Student: The target is primosomal replication protein N from Pseudomonadota: MNCITLSGKLVERKALRYTPAGVAVSEGWLQHSSSQIESGVERLVEVEIAVVALGENARWLQAAPLGGAVKLTGFLAAKSRNSKAPVLHVNTLEFLEGNENGSILQEEG

The starting nanobody, numbered sequentially, is: DVQLVESGGGLVQPGGSLRLSCAASESIIRKYPMAWYRQGPGEQRELVAVINLDGFTAYADSVKGRFTISRDNAKNMVYLLMSNLRPEDTAVYYCNRVGRGPWGQGTQVTVSS

This is the structural model for those sequences.
Amino acid sequence: MNCITLSGKLVERKALRYTPAGVAVSEGWLQHSSSQIESGVERLVEVEIAVVALGENARWLQAAPLGGAVKLTGFLAAKSRNSKAPVLHVNTLEFLEGNENGSILQEEG
Amino acid sequence: DVQLVESGGGLVQPGGSLRLSCAASESIIRKYPMAWYRQGPGEQRELVAVINLDGFTAYADSVKGRFTISRDNAKNMVYLLMSNLRPEDTAVYYCNRVGRGPWGQGTQVTVSS
């Protein structure tokens, strides 16, 4: 199973591009922060990850405001065959209501 | 106080057209990307169309080519022009700023064959 759910702020986005087959591609960076329990210890976690979306999701990602909070689901893949850098390939994208840090702990209503 | 009022829904035959309207405050329309969502019976609310501040528009694949979102900042209005309507477009349609509650009452669109 390779199923990732991650929320954060969309801090960077490249211009929309198209494959030779005409499929829209949008690439960006998601900045995540949260508080996690690890071995009984609460830790602040911060991470930035490359994201890529195709088709409909590429257009949603392109429409998203920079600095805006989103919730993504998808799968991890390597950036290239010779890289260990992961990229999150988007299956679903949800725009989140206006929390300041992309944290879901502050969302009410 | 968020002031979002959806209107323009109704009963229409397949292949017909409707224009939905959303009256919103100037402080919302000029500051946020605006979106139309819809929710069919027993379904989750889904994103249909978005228009961002610089005029970029995006659509769900199910409505692309048939629906057009637009914005009139002078009138503080957001529109959804729906054409070639199908029974599966039957839903309550909601206007809102992207990712932001609260939700209005919505406007019912029923496409009946």

Where do they meet?

Tutor: Binder Leu47, Val50, Phe56, Ala58 and Ala60 cover a target helix bearing Arg59, Trp60, Gln62 and Ala63, while binder Asp61 forms a salt bridge with that Arg59. Binder Pro33 meets target Pro65, and binder Leu47 and Val98 meet target Phe95. Structures and outcomes alike are computed, with no lab measurement.

Student: Is the variant with binder Phe56 to Leu and Tyr59 to His a weaker or stronger partner?

Tutor: Predicted to be much weaker, with no reliable pose. In CDR2, Phe56 lay against target Gln62 and Ala63, while Tyr59 only grazed the helix. Losing the broad ring may matter, but the changes cannot be separated.

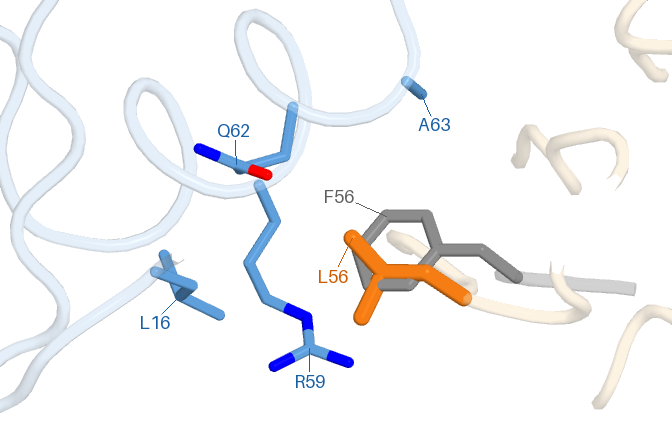
Phe56 to Leu near target Leu16, Arg59, Gln62 and Ala63, with the old side chain gray, the new orange and the target blue. Dashes in these pictures mark polar contacts in a single prediction; the description keeps to bonds found in a majority of the models.

Student: What follows from Pro33 to Thr with Tyr59 to Ile?

Tutor: Improvement, a large predicted one, making this the template. Thr33 in CDR1 touches target Pro65 more lightly than proline did, Ile59 remains peripheral, and binder Val98 gains Pro65. That nonpolar contact may help, though it hardly explains so much.

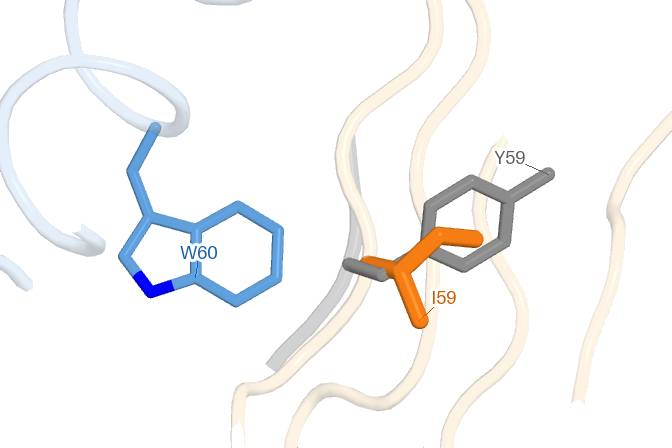
Tyr59 to Ile beside target Trp60.

Student: Are Asn52 to Gly and Gly101 to Asn a help or a hindrance?

Tutor: A predicted hindrance. Position 52 barely reaches the helix either way, but in CDR3, Asn101 loses glycine's backbone hydrogen bond to target Glu97, a possible cost.

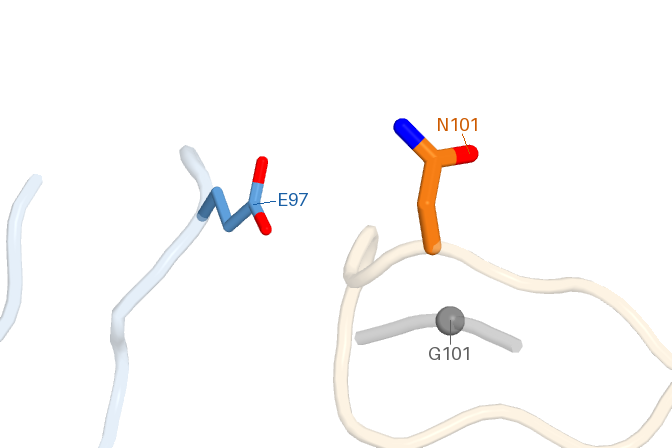
Gly101 to Asn beside target Glu97.

Student: Are Gly99 to Asn and Gly101 to Phe likely to reinforce the interaction?

Tutor: No, it is predicted to stay about as is, so the template stands. Asn99 hydrogen-bonds to the backbone of target Phe95, which glycine only brushed, while Phe101 loses the bond to target Glu97. The pose shifts, and gains and losses may cancel.

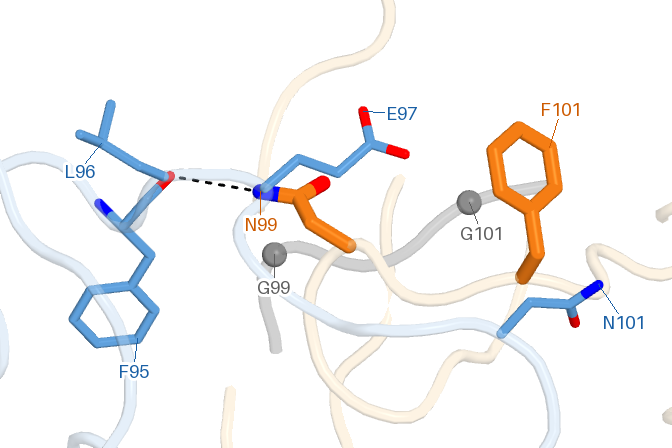
Gly99 to Asn and Gly101 to Phe near target Phe95, Leu96 and Glu97.

Student: How would you classify Ile59 to Tyr, Arg100 to Lys and Gly101 to Phe?

Tutor: Affinity-reducing, by prediction. Positions 59 and 100 remain marginal contacts. The pose moves and Phe101 finds no steady partner, so the bond to target Glu97 is lost, this time without Asn99 to compensate.

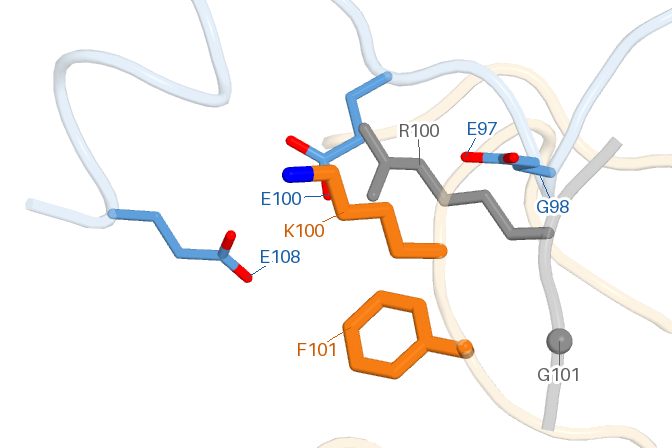
Arg100 to Lys and Gly101 to Phe near target Glu97 and Gly98, with the old binder laid onto the new pose.

Student: What do Tyr32 to Phe and Arg97 to Ile do to affinity?

Tutor: They raise it in the model, giving a new template. Phe32, like tyrosine, skims target Glu107, and neither residue at 97 has a steady contact. Binder Val50 gains target Phe95, so the benefit may be indirect.

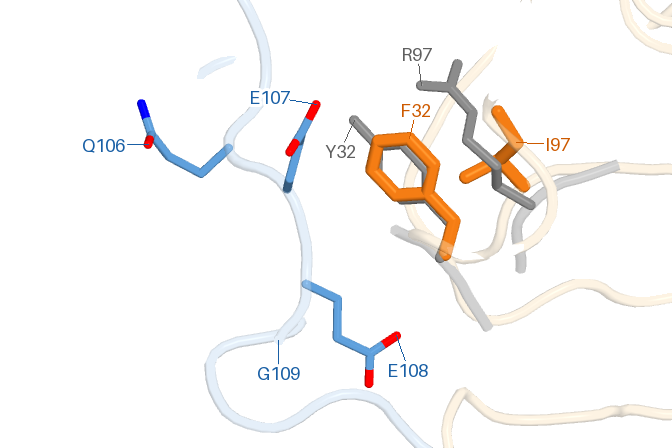
Tyr32 to Phe and Arg97 to Ile, with target Gln106 through Gly109.

Student: Weaker or stronger with Gly99 to Asn, Arg100 to Lys and Gly101 to Phe?

Tutor: Far weaker, the prediction says. Asn99 adds hydrogen bonds to the backbone of target Ala69 and Leu96, and Lys100 reaches target Leu105. But the pose shifts, separating binder Ala60 from target Trp60 and breaking binder Asp61's backbone bond to target Glu56. Those losses may outweigh the gains.

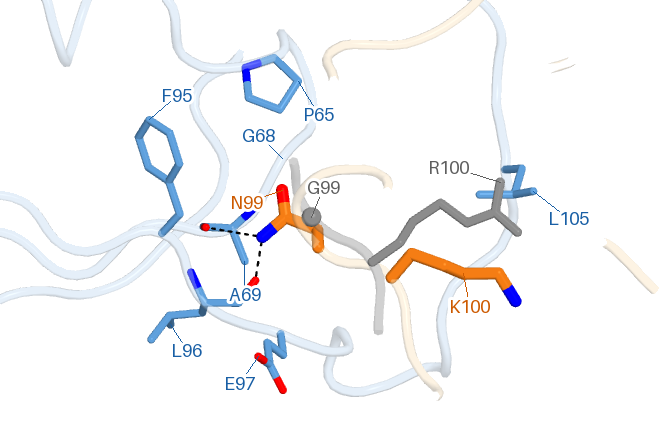
Gly99 to Asn and Arg100 to Lys near target Ala69, Leu96 and Leu105.

Student: A verdict on Val50 to Ala, Asn52 to Leu and Gly99 to Ala?

Tutor: Decline, predicted to be steep, with no trustworthy pose. Val50 touched target Trp60, Ala63 and Phe95, and Gly99 bonded backbone to backbone with target Gly98. Shrinking valine could hollow out the hydrophobic center, though the other changes may contribute.

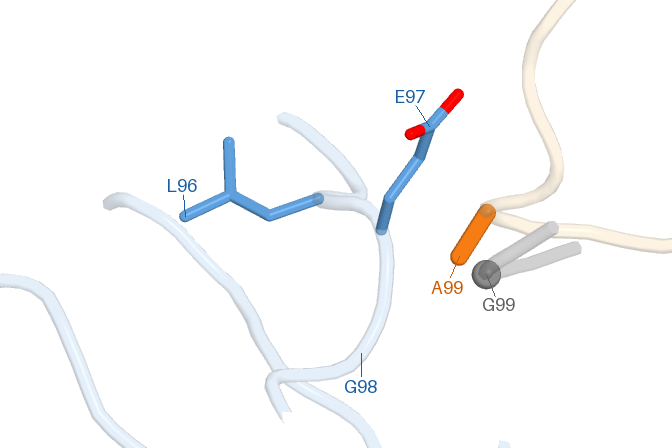
Gly99 to Ala near target Leu96, Glu97 and Gly98, with the variant laid onto the earlier pose.

Student: Your verdict on Ile59 to Tyr with Gly101 to Phe?

Tutor: A major hindrance, as modelled. Tyr59 grazes the helix much as isoleucine did, and Phe101 rests on target Glu97, which glycine barely met. These contacts don't explain the drop.

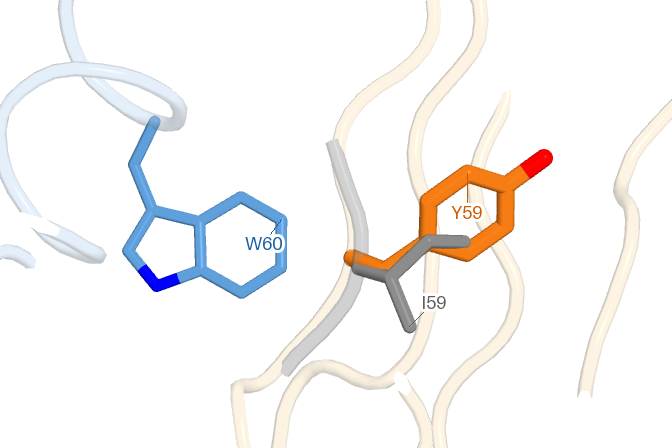
Ile59 to Tyr beside target Trp60.

Student: Would Phe32 to Gln and Ala58 to Pro reinforce binding?

Tutor: No, little difference is predicted, and the template stays. Pro58 keeps alanine's contacts with target Arg59 and Trp60 and adds Ala63, so a compact ring seems to fit. Gln32 gives up only faint contacts, and binder Phe56 loses target Leu16.

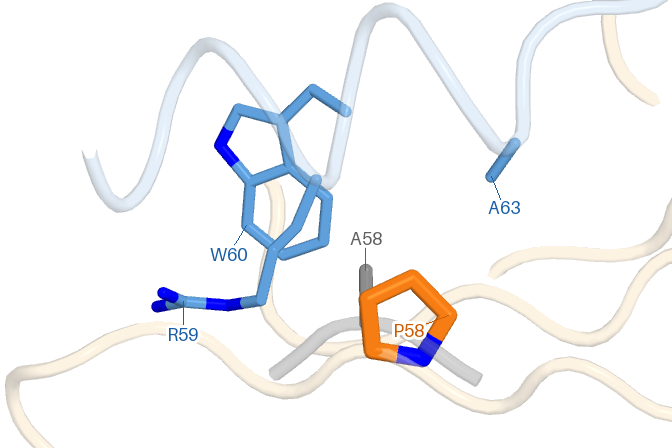
Ala58 to Pro against target Arg59, Trp60 and Ala63.

Student: How do you class Leu53 to Thr, Ile59 to Tyr and Gly99 to Asn?

Tutor: Predicted affinity-enhancing, and all three enter the template. Thr53 reaches target Glu108, where leucine had no steady partner, and Tyr59 stays peripheral. Asn99 trades glycine's bond to target Gly98 for contact with Gly68 and hydrogen bonds to the Ala69 and Leu96 backbone. An amide suits exposed backbone, and here the helix contacts survive, but no change earns sole credit.

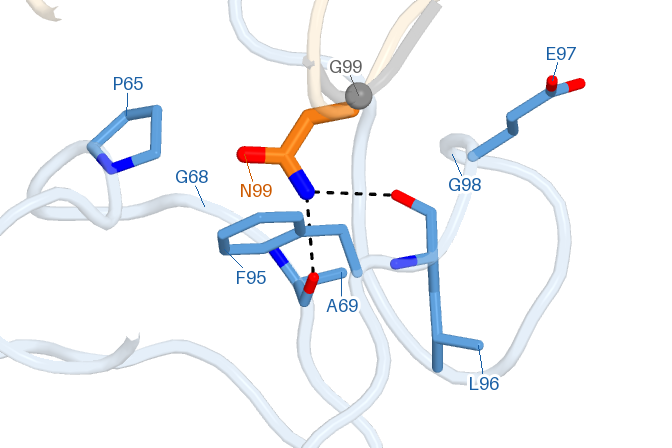
Gly99 to Asn among target Gly68, Ala69, Leu96 and Gly98.

Student: What happens to affinity with Ala58 to Ile and Gly101 to His?

Tutor: Predicted affinity falls sharply. Ile58 adds target Ala63, as proline did, and His101 touches the target's own Asn99. However, binder Val50, Ala60 and Asp61 each lose a helix contact. Perhaps the bulkier isoleucine wedges the surfaces apart.

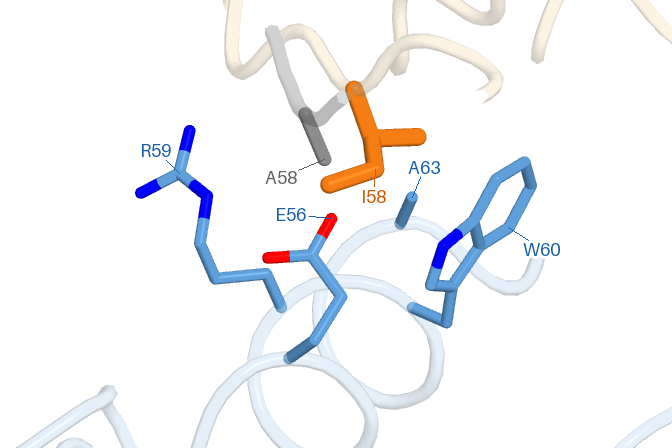
Ala58 to Ile near target Glu56, Arg59, Trp60 and Ala63.

Student: Do Phe32 to Tyr and Arg100 to Asp make a weaker or stronger partner?

Tutor: A much weaker one is expected. Asp100 keeps arginine's contact with target Ile104 and bonds to the backbone there, while position 32 moves from target Glu107 to Ile104. Binder Thr53, Ala60 and Asp61 lose contacts. An added negative charge may also suit this glutamate-rich tail poorly.

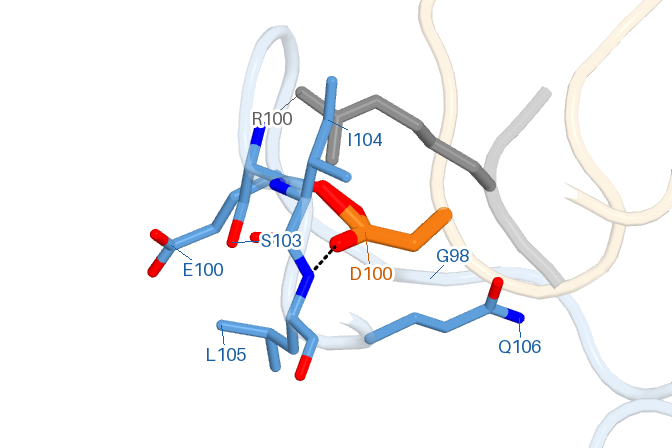
Arg100 to Asp near target Ser103, Ile104 and Leu105.

Student: And a verdict on Phe32 to Tyr with Asn52 to Gly?

Tutor: Decline, in the prediction. Tyr32 loses phenylalanine's contact with target Glu107, Gly52 loses asparagine's light touch on the helix, and binder Thr53 leaves target Glu108. A looser hold on the tail may be responsible.

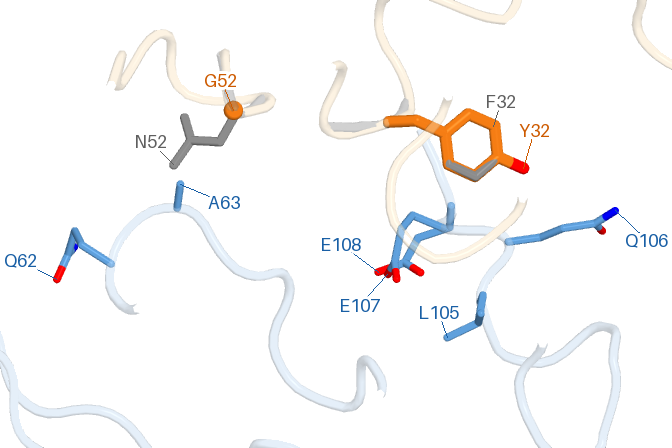
Phe32 to Tyr and Asn52 to Gly, with target Gln62, Ala63, Glu107 and Glu108.

Student: Do Phe32 to Leu, Tyr59 to Asn and Asn99 to Tyr help or hinder?

Tutor: They are predicted to hinder greatly. Leu32 swaps target Glu107 for Leu105, and Asn59 gains backbone bonds to the helix. Tyr99 spreads from target Pro65 to Leu105 but loses asparagine's bond to Leu96. Binder Thr53, Phe56 and Ala60 lose contacts, so the big ring may displace its neighbors.

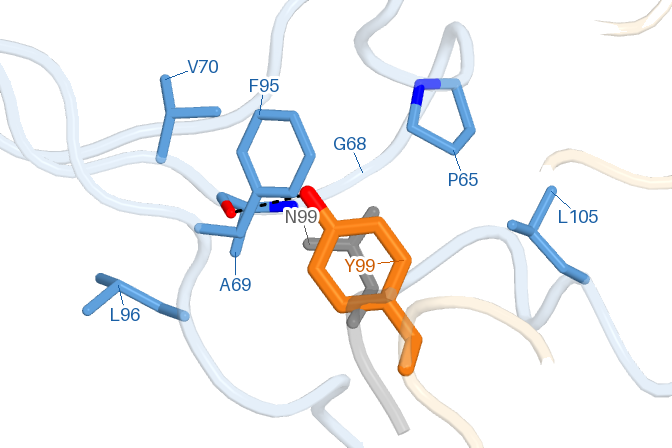
Asn99 to Tyr among target Pro65, Ala69, Phe95 and Leu96.

Student: Is binding reinforced by Thr53 to Glu, Tyr59 to Trp and Val98 to Leu?

Tutor: No, it is predicted to be badly undermined, in a shifted pose. Glu53 loses target Glu108, plausibly through charge repulsion. Trp59 settles against target Arg59, but Leu98 keeps only target Phe95, whereas valine also reached Pro65.

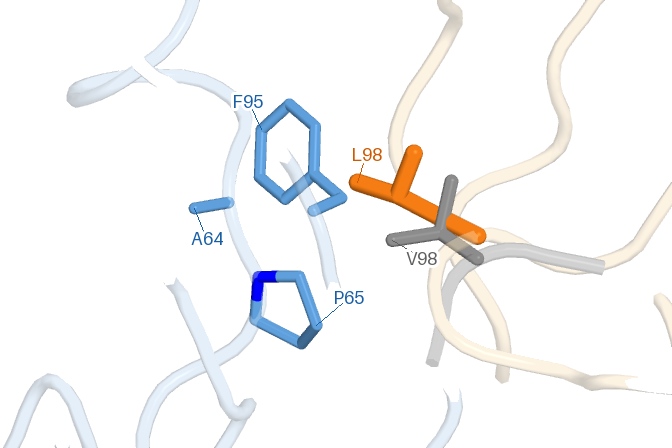
Val98 to Leu near target Ala64, Pro65 and Phe95.

Student: How would you classify Val98 to Pro, Asn99 to Arg and Gly101 to Leu?

Tutor: Strongly affinity-reducing, as computed. Arg99 gains a salt bridge to target Glu94 but gives up asparagine's bonds to Ala69 and Leu96. Leu101 reaches target Leu105, while Pro98 and binder Thr33 both lose target Pro65. The new salt bridge apparently cannot make up for that.

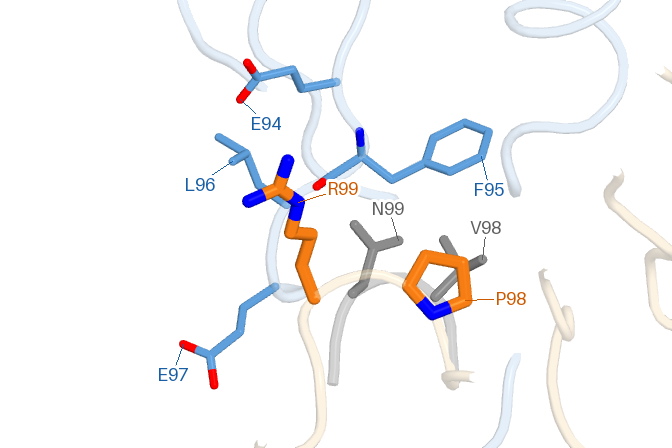
Asn99 to Arg and Val98 to Pro near target Glu94, Phe95 and Leu96, with the old binder laid onto the new pose.

Student: Which design is best overall?

Tutor: The template carrying Phe32, Thr33, Thr53, Ile97 and Asn99, with Tyr59 restored. It is predicted to bind far better than the start, with a confident interface: DVQLVESGGGLVQPGGSLRLSCAASESIIRKFTMAWYRQGPGEQRELVAVINTDGFTAYADSVKGRFTISRDNAKNMVYLLMSNLRPEDTAVYYCNIVNRGPWGQGTQVTVSS

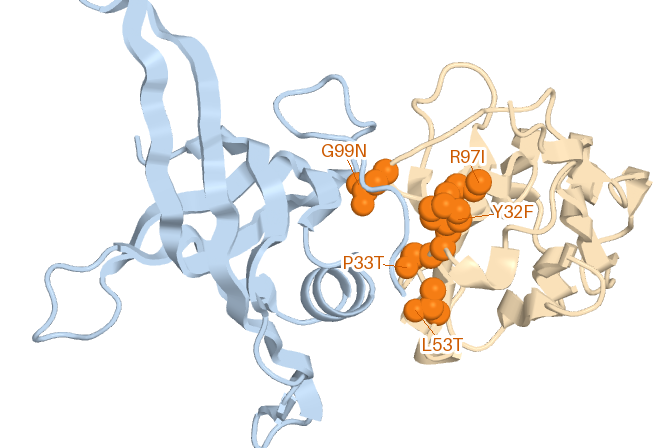
The whole final complex, target pale blue and binder pale orange, with side chains that differ from the start as orange spheres.

Student: What does this target want from a binder?

Tutor: The predictions favor a hydrophobic center: binder Leu47 and Val50 on target Trp60 and Phe95, Val98 spanning target Pro65 and Phe95, and aromatic Phe56 by target Ala63. They favor compact residues at binder 58 and 60, with Asp61 pairing with target Arg59.

Around that center they favor polar partners: binder Asn99 for the target backbone at Ala69 and Leu96, Thr33 and Thr53 for target Glu108, and Lys31, beside Phe32, for target Glu107.

They discourage acidic residues facing that tail, shrinking binder 50 or 56, and replacing Gly101, which never accompanies a gain. Since every variant combines changes, these preferences are inferences. New contacts seem to be worth little when they come at the expense of the hold on the helix or Pro65.